The surface this binder covers is mostly beta sheet: a patch of valine, leucine, alanine and methionine side chains, bordered by loops and a few charged residues. It belongs to a sialidase domain-containing protein from the PVC group of bacteria, and the sequence may be just one domain of that protein. Every structure and change in binding described here is a prediction, not a measurement.

Target sequence: MTGFQRVNGHLAKLRDGRVLFSYGDRASDFGKKGLEAMTSADGGETWTEPVRLIDWNGLDGGYPSSVQRADGQILTAYYASTLPGDPPNSYKNYHMAVIVWDPARTFSK

Starting binder sequence: MRIRLRIRNPRDMLAAQRQFLQALLDEDVSDGEQFFMRFNGDGRSVTLYSSDPDRPIEVEVIFDDD

In silico complex, binder last:
Amino acid sequence: MTGFQRVNGHLAKLRDGRVLFSYGDRASDFGKKGLEAMTSADGGETWTEPVRLIDWNGLDGGYPSSVQRADGQILTAYYASTLPGDPPNSYKNYHMAVIVWDPARTFSK
Amino acid sequence: MRIRLRIRNPRDMLAAQRQFLQALLDEDVSDGEQFFMRFNGDGRSVTLYSSDPDRPIEVEVIFDDD
Repeated sequence: MTGFQRVNGHLAKLRDGRVLFSYGDRASDFGKKGLEAMTSADGGETWTEPVRLIDWNGLDGGYPSSVQRADGQILTAYYASTLPGDPPNSYKNYHMAVIVWDPARTFSK
Repeated sequence: MRIRLRIRNPRDMLAAQRQFLQALLDEDVSDGEQFFMRFNGDGRSVTLYSSDPDRPIEVEVIFDDD
């Protein structure tokens, strides 16, 4: 069993050969929902600790897709049911979103 | 930024998502920048904007029949 089969997420190959796994965090009643990511340098046998990419306060969202740009930054697309500033637990503003992030900076924290 | 989406209908979110991502591969984007897109109630246009208030964005939607 590999990590590639365990969650509803997206796998991508980074330019340096690592595997990037991005996924929706459907947190418990006390946490914020959002997206996380982790990488593997050994083909999915071991993984970094997760990093948090984005939070949202709606009830629905996720299903990320990630692609790495030529400059090394990553685009991660997802959907969510709330826009920034919406009341929590709203379903009125379904949308698609993209966050731009730099794995070299984000995973070095 | 100017983006053109070629989709079958307003509910074709995967096709819109793929084309949106493709357009962003070539843009001069900032670390941490967020982009938001949804179809407007008219069923023929989209609202697309960035967390950077100074980024100009124009969107054209072209509907293709199968």

The 66-residue minibinder lays its first helix across the sheet and pairs its second strand with the target's strand from Met96 to Val100. Each trial mutates the running best, initially this starting design, and is compared with it.

What happens in trial 1, when Gly32 changes to Ala? This glycine, in the binder's pairing strand, hydrogen bonds backbone to backbone with the target's Val100.

Result: The mutation is predicted to be very harmful, and no reliable complex emerges. The position may need glycine's flexibility or lack room for a methyl group.

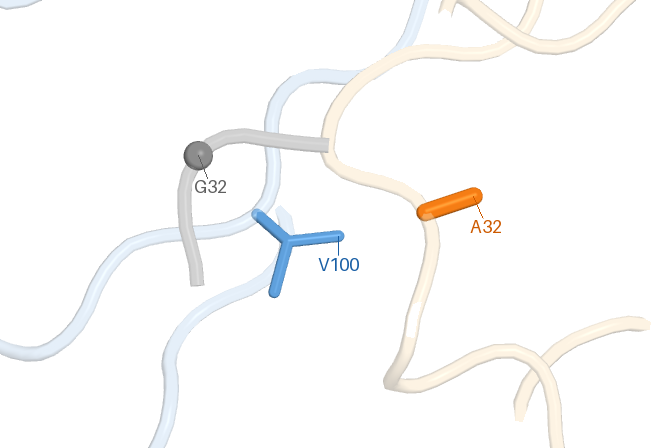
Gly32 to Ala, overlaid on the earlier pose near the target's Val100, with the old side chain gray, the new one orange and target residues blue. Throughout, dashed lines are the polar contacts of just the one model drawn; the text goes by what most predictions agree on, which may be fewer bonds.

How does trial 2 fare with Phe20 to Val, Leu21 to Ser, Phe35 to Met and Phe36 to Ile? The first three touch the target's Val98, with Leu21 also reaching Leu75 and Ala77, and Phe35 reaching Val100. Phe36 lies against the target's Leu83, Pro84, His95 and Ala97.

Result: The calculation strongly disfavors the set and cannot place the binder with confidence. Too much hydrophobic surface probably goes at once.

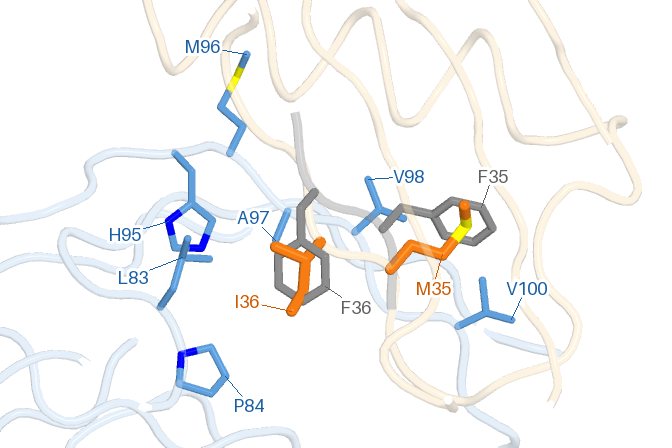
Phe36 to Ile and Phe35 to Met, with the target's Leu83, Pro84, His95, Val98 and Val100.

What about Glu27 to Gln and Phe35 to Asp in trial 3? The loop residue Glu27 has a backbone hydrogen bond to the target's Arg69. Phe35 pairs with the target's Val98 and rests on Val100.

Result: A much weaker binder is expected, with no dependable binding arrangement. A charge among valines is the likelier culprit, though neither mutation is tested alone.

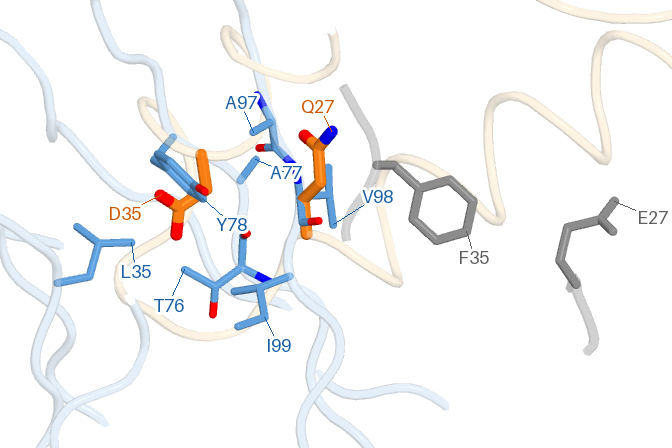
Phe35 to Asp and Glu27 to Gln, overlaid on the earlier pose with the target's Ala77, Ala97, Val98 and Ile99.

Trial 4 combines Leu24 to Ile, Val29 to Tyr, Asp31 to Leu and Glu33 to Leu: what follows? Leu24 touches the target's Leu75 and Val98, and Val29 its Arg69 and Val100. Asp31 forms a salt bridge with the target's Arg105, while Glu33 pairs with Val100.

Result: The combination is predicted to be very harmful, leaving the complex uncertain. Leucine cannot form the salt bridge, and tyrosine may crowd the loop.

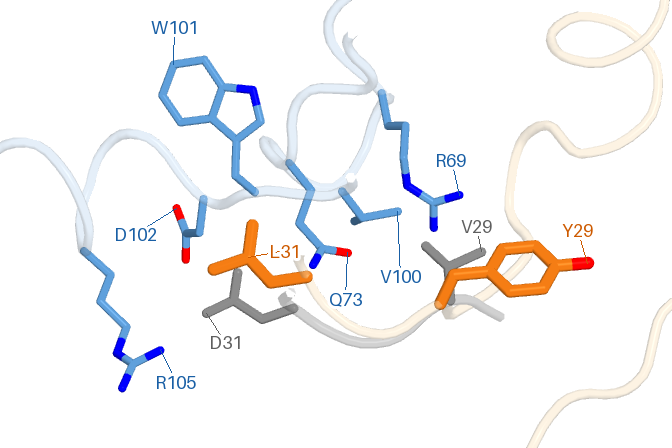
Asp31 to Leu and Val29 to Tyr, overlaid on the earlier pose with the target's Arg69, Val100, Asp102 and Arg105.

Where do Met13 to Lys, Val29 to Ala, Gln34 to Arg and Phe36 to Trp lead in trial 5? Their target partners are Met96 for Met13, Arg69 and Val100 for Val29, Ile54 and Ile99 for Gln34, and the patch around Pro84 for Phe36.

Result: This variant is heavily disfavored by the calculation. Arg34 and Trp36 keep the old partners, but Lys13 only grazes the target's Tyr79. Ala29 trades its packing for a backbone hydrogen bond to Arg69, and Leu24 loses its own bond there. Thinner packing may explain the drop.

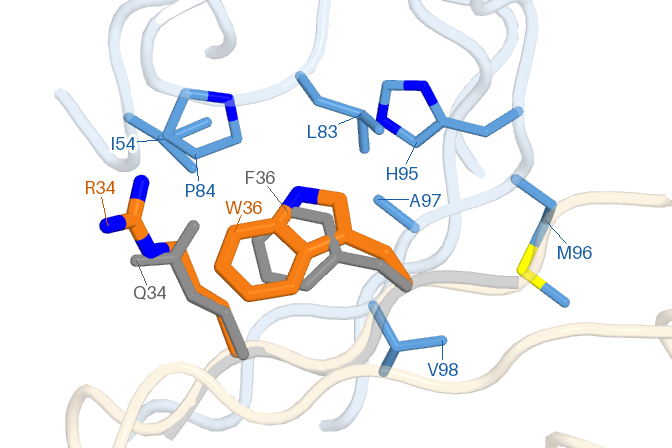
Phe36 to Trp and Gln34 to Arg, with the target's Ile54, Leu83, Pro84, His95 and Ala97.

What does Met37 to Val do in trial 6? Met37 meets the target's Met96 through both backbone hydrogen bonding and side-chain packing.

Result: Predicted binding falls sharply, and no convincing complex forms. Valine suits strands, but may be too short to replace methionine's packing.

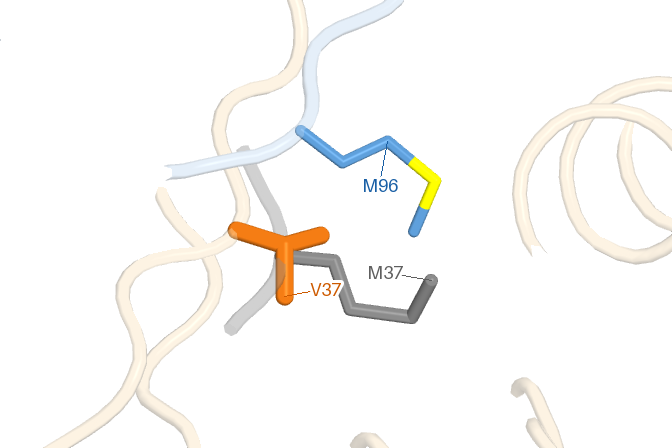
Met37 to Val beside the target's Met96.

How do Asp31 to Asn and Glu33 to Met work out in trial 7? Asp31 bonds to the target's Arg105 and the backbone of Asp102, and Glu33 to the backbone of Val100.

Result: The variant is expected to be a weaker binder. Met33 preserves the strand pairing. Asn31 gains a backbone hydrogen bond to the target's Gln73 but merely rests against Arg105, so the lost salt bridge is a plausible cause.

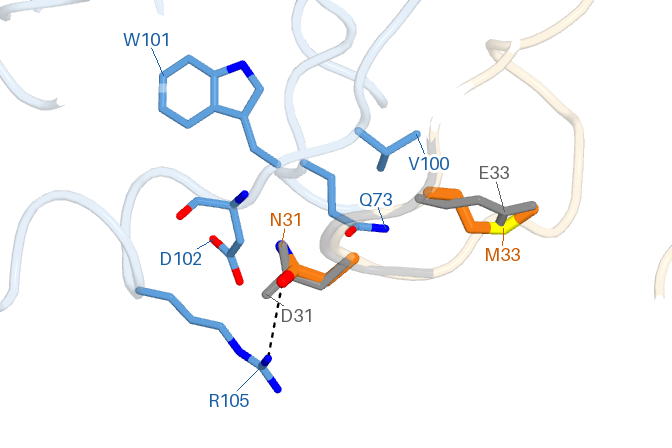
Asp31 to Asn and Glu33 to Met, with the target's Gln73, Val100, Asp102 and Arg105.

What comes of Val29 to Trp in trial 8? This loop valine sits against the target's Arg69 and Val100.

Result: The calculation strongly disfavors it and finds no trustworthy placement. The space seems too tight for a large ring, consistent with the earlier tyrosine variant.

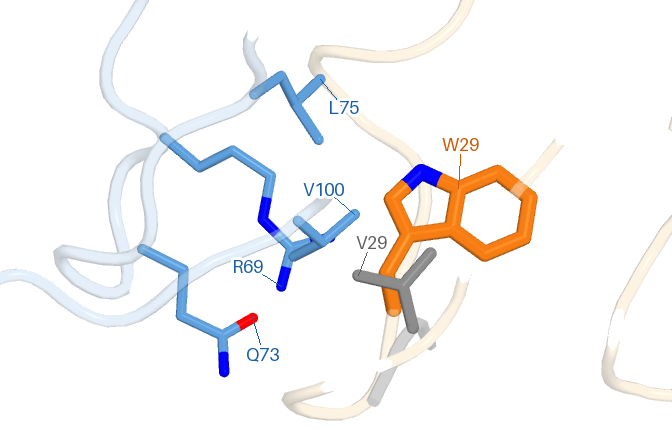
Val29 to Trp, with the target's Arg69, Gln73, Leu75 and Val100.

In trial 9, what is the effect of Phe20 to Pro and Phe36 to Tyr? Phe20 reaches from the helix to the target's Val98, and Phe36 covers Leu83, Pro84, His95 and Ala97.

Result: The pair is predicted to be very harmful, with no clear bound structure. Proline probably disrupts the helix, so little can be said about the tyrosine.

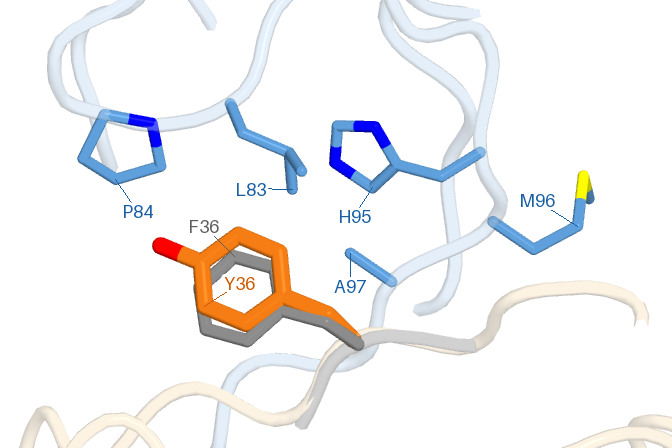
Phe36 to Tyr, with the target's Leu83, Pro84, His95, Met96 and Ala97.

What happens with Ala16 to Gln, Leu25 to Val, Val29 to Gln and Glu33 to Met in trial 10? Ala16 brushes the target's Met96, and Leu25 contacts its Val67, Arg69 and Leu75. Val29 and Glu33 both meet Val100.

Result: A far weaker binder is expected, and its position is unresolved. Shortening Leu25 and making position 29 polar could both erode hydrophobic contact.

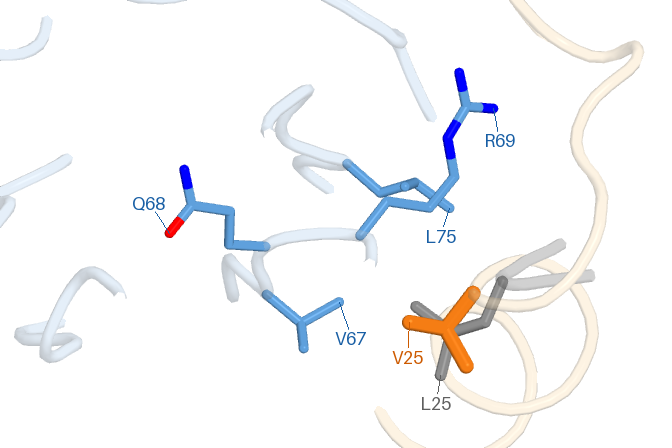
Leu25 to Val, with the target's Val67, Gln68, Arg69 and Leu75.

How does Glu33 to Phe fare in trial 11? Glu33 holds the target's Val100 through its backbone.

Result: The mutation is strongly disfavored by the calculation, which yields no reliable complex. The contacts do not explain this, since phenylalanine offers the same backbone groups.

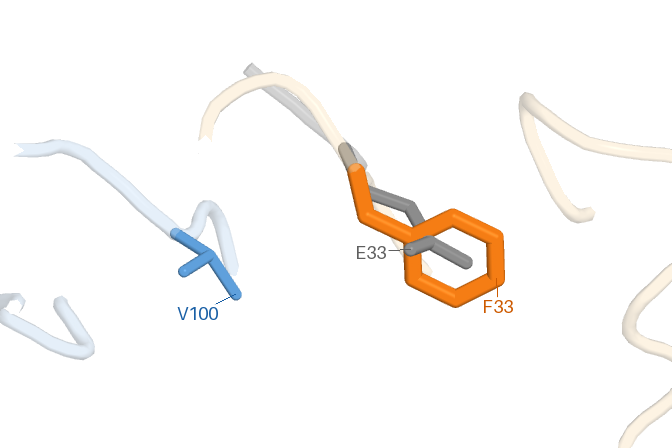
Glu33 to Phe near the target's Val100.

What do Gln17 to Gly and Ser30 to Asp bring in trial 12? Gln17, in the helix, presses on the target's Ala77 and Met96. Ser30, in the loop, lightly touches Gln73 and Val100.

Result: The pair is predicted to be helpful, and both mutations enter the running best. Gly17 and Asp30 make only faint contact. However, Met13 gains the target's His95 and Leu14 gains Tyr63, while Leu21 leaves Val98. Removing the glutamine side chain may let the helix settle differently, though Asp30 could also contribute.

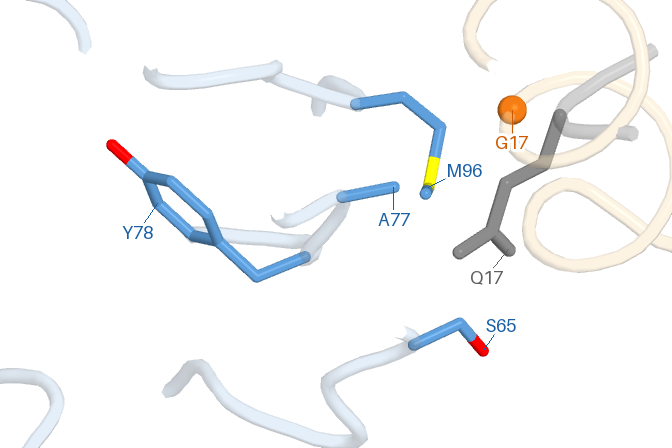
Gln17 to Gly, with the target's Ser65, Ala77, Tyr78 and Met96.

What does Met13 to Arg do in trial 13? Met13 now nestles among the target's Tyr79, Tyr94, His95 and Met96.

Result: The calculation strongly disfavors the change. Arg13 finds no stable partner, and Leu14 loses the target's Tyr63. In this sequence context, arginine apparently cannot replace methionine's packing.

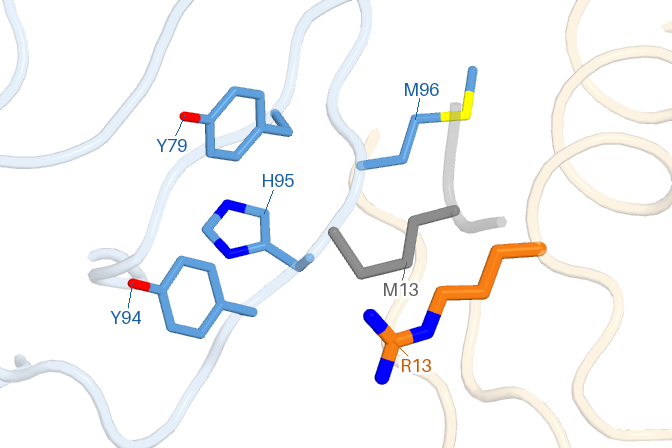
Met13 to Arg, with the target's Tyr79, Tyr94, His95 and Met96.

How does Phe20 to Leu turn out in trial 14? The phenylalanine ring lies on the target's Val98.

Result: A stronger binder is expected, and Leu20 joins the running best. It still touches Val98, while Leu25 stops packing against the target's Arg69 and Phe36 against Ala97. The contacts show no obvious gain, but leucine may fit more easily while supporting the helix better than valine or proline.

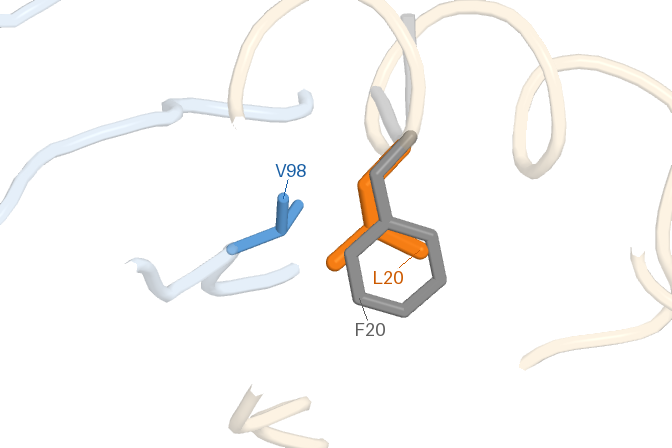
Phe20 to Leu against the target's Val98.

What follows from Leu21 to Val, Leu25 to Glu, Phe36 to His and Arg38 to Gln in trial 15? Both leucines cover the target's Val67 and Leu75, and Leu21 also reaches Ala77. Phe36 touches the target's Leu83 and Pro84, and Arg38 its His95.

Result: These mutations are predicted to be harmful overall. His36 adds a hydrogen bond to the target's His95, which Gln38 also touches. But Val21 retains only Leu75, and Glu25 hardly reaches the sheet. The lost leucine packing probably outweighs the new bond.

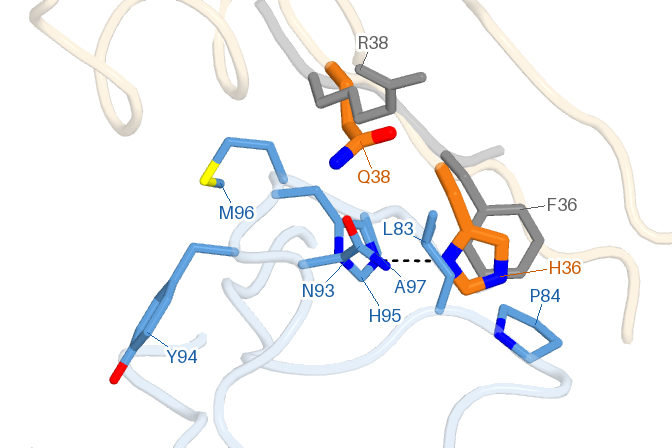
Phe36 to His and Arg38 to Gln, with the target's Leu83, Pro84, His95 and Ala97.

What do Met13 to Arg, Gln34 to Val, Phe39 to Ile and Tyr49 to Thr produce in trial 16? Met13 sits among the target's Tyr79, Tyr94, His95 and Met96. Gln34 touches the target's Ile99 and Phe39 its Met96, while Tyr49, in the third strand, skims Leu83.

Result: The calculation favors this set, and all four mutations are carried forward. Arg13 now lies against the target's Tyr94 and Met96. Val34 contacts both Ile54 and Ile99, Ile39 keeps Met96, Thr49 makes no lasting contact, and Phe35 regains Val100. Valine and isoleucine may stabilize the pairing strand, but no single mutation can be credited. Given trial 13, the effect of Arg13 evidently depends on the surrounding sequence.

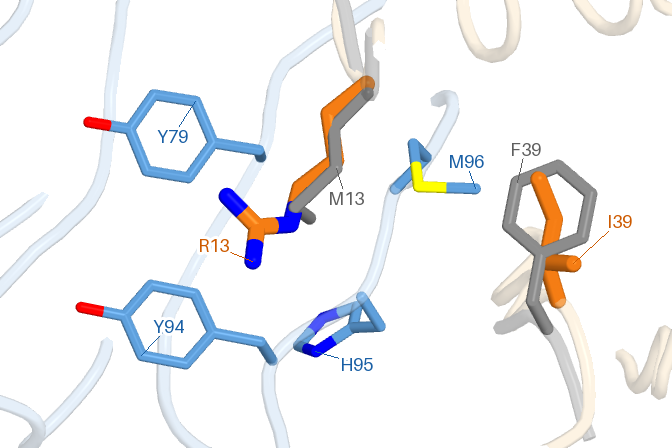
Met13 to Arg and Phe39 to Ile, with the target's Tyr79, Tyr94, His95 and Met96.

The overall best is the design from trial 16, which combines Arg13, Gly17, Leu20, Asp30, Val34, Ile39 and Thr49. It is predicted to bind far better than the start, with a confidently modelled interface.

Final binder sequence: MRIRLRIRNPRDRLAAGRQLLQALLDEDVDDGEVFFMRINGDGRSVTLTSSDPDRPIEVEVIFDDD

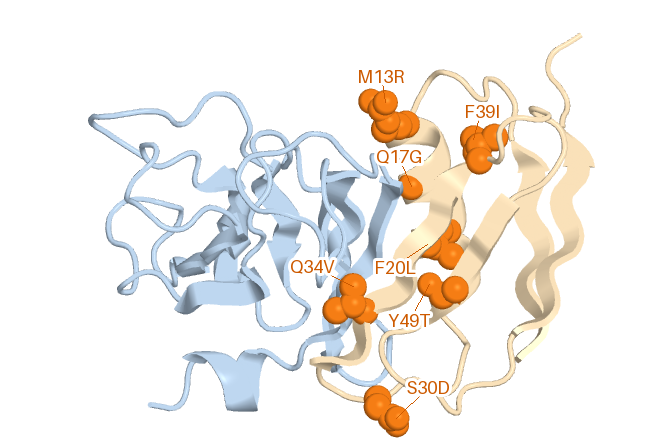
The whole final complex, with the target pale blue, the binder pale orange and side chains that differ from the start as orange spheres.

For this target, the predictions favor a strand that pairs with its Met96, Val98 and Val100. On the binder, that strand does best with glycine at 32, glutamate at 33, methionine at 37 and hydrophobic side chains at 34, 35, 36 and 39. Beside it, they favor a helix with leucines at 20, 21, 24 and 25 covering the target's Val67, Leu75, Ala77 and Val98. Glycine at 17 is favored too, though tested only alongside Asp30. The loop is best served by a compact valine at 29 and an aspartate at 31 facing the target's Arg105.

The predictions argue against enlarging Gly32, shortening Met37 and placing large rings at 29 or 33. Less directly, they warn against proline in the helix and small or charged replacements at 21, 25 and 35. Arginine at 13 is favored only in combination with other changes.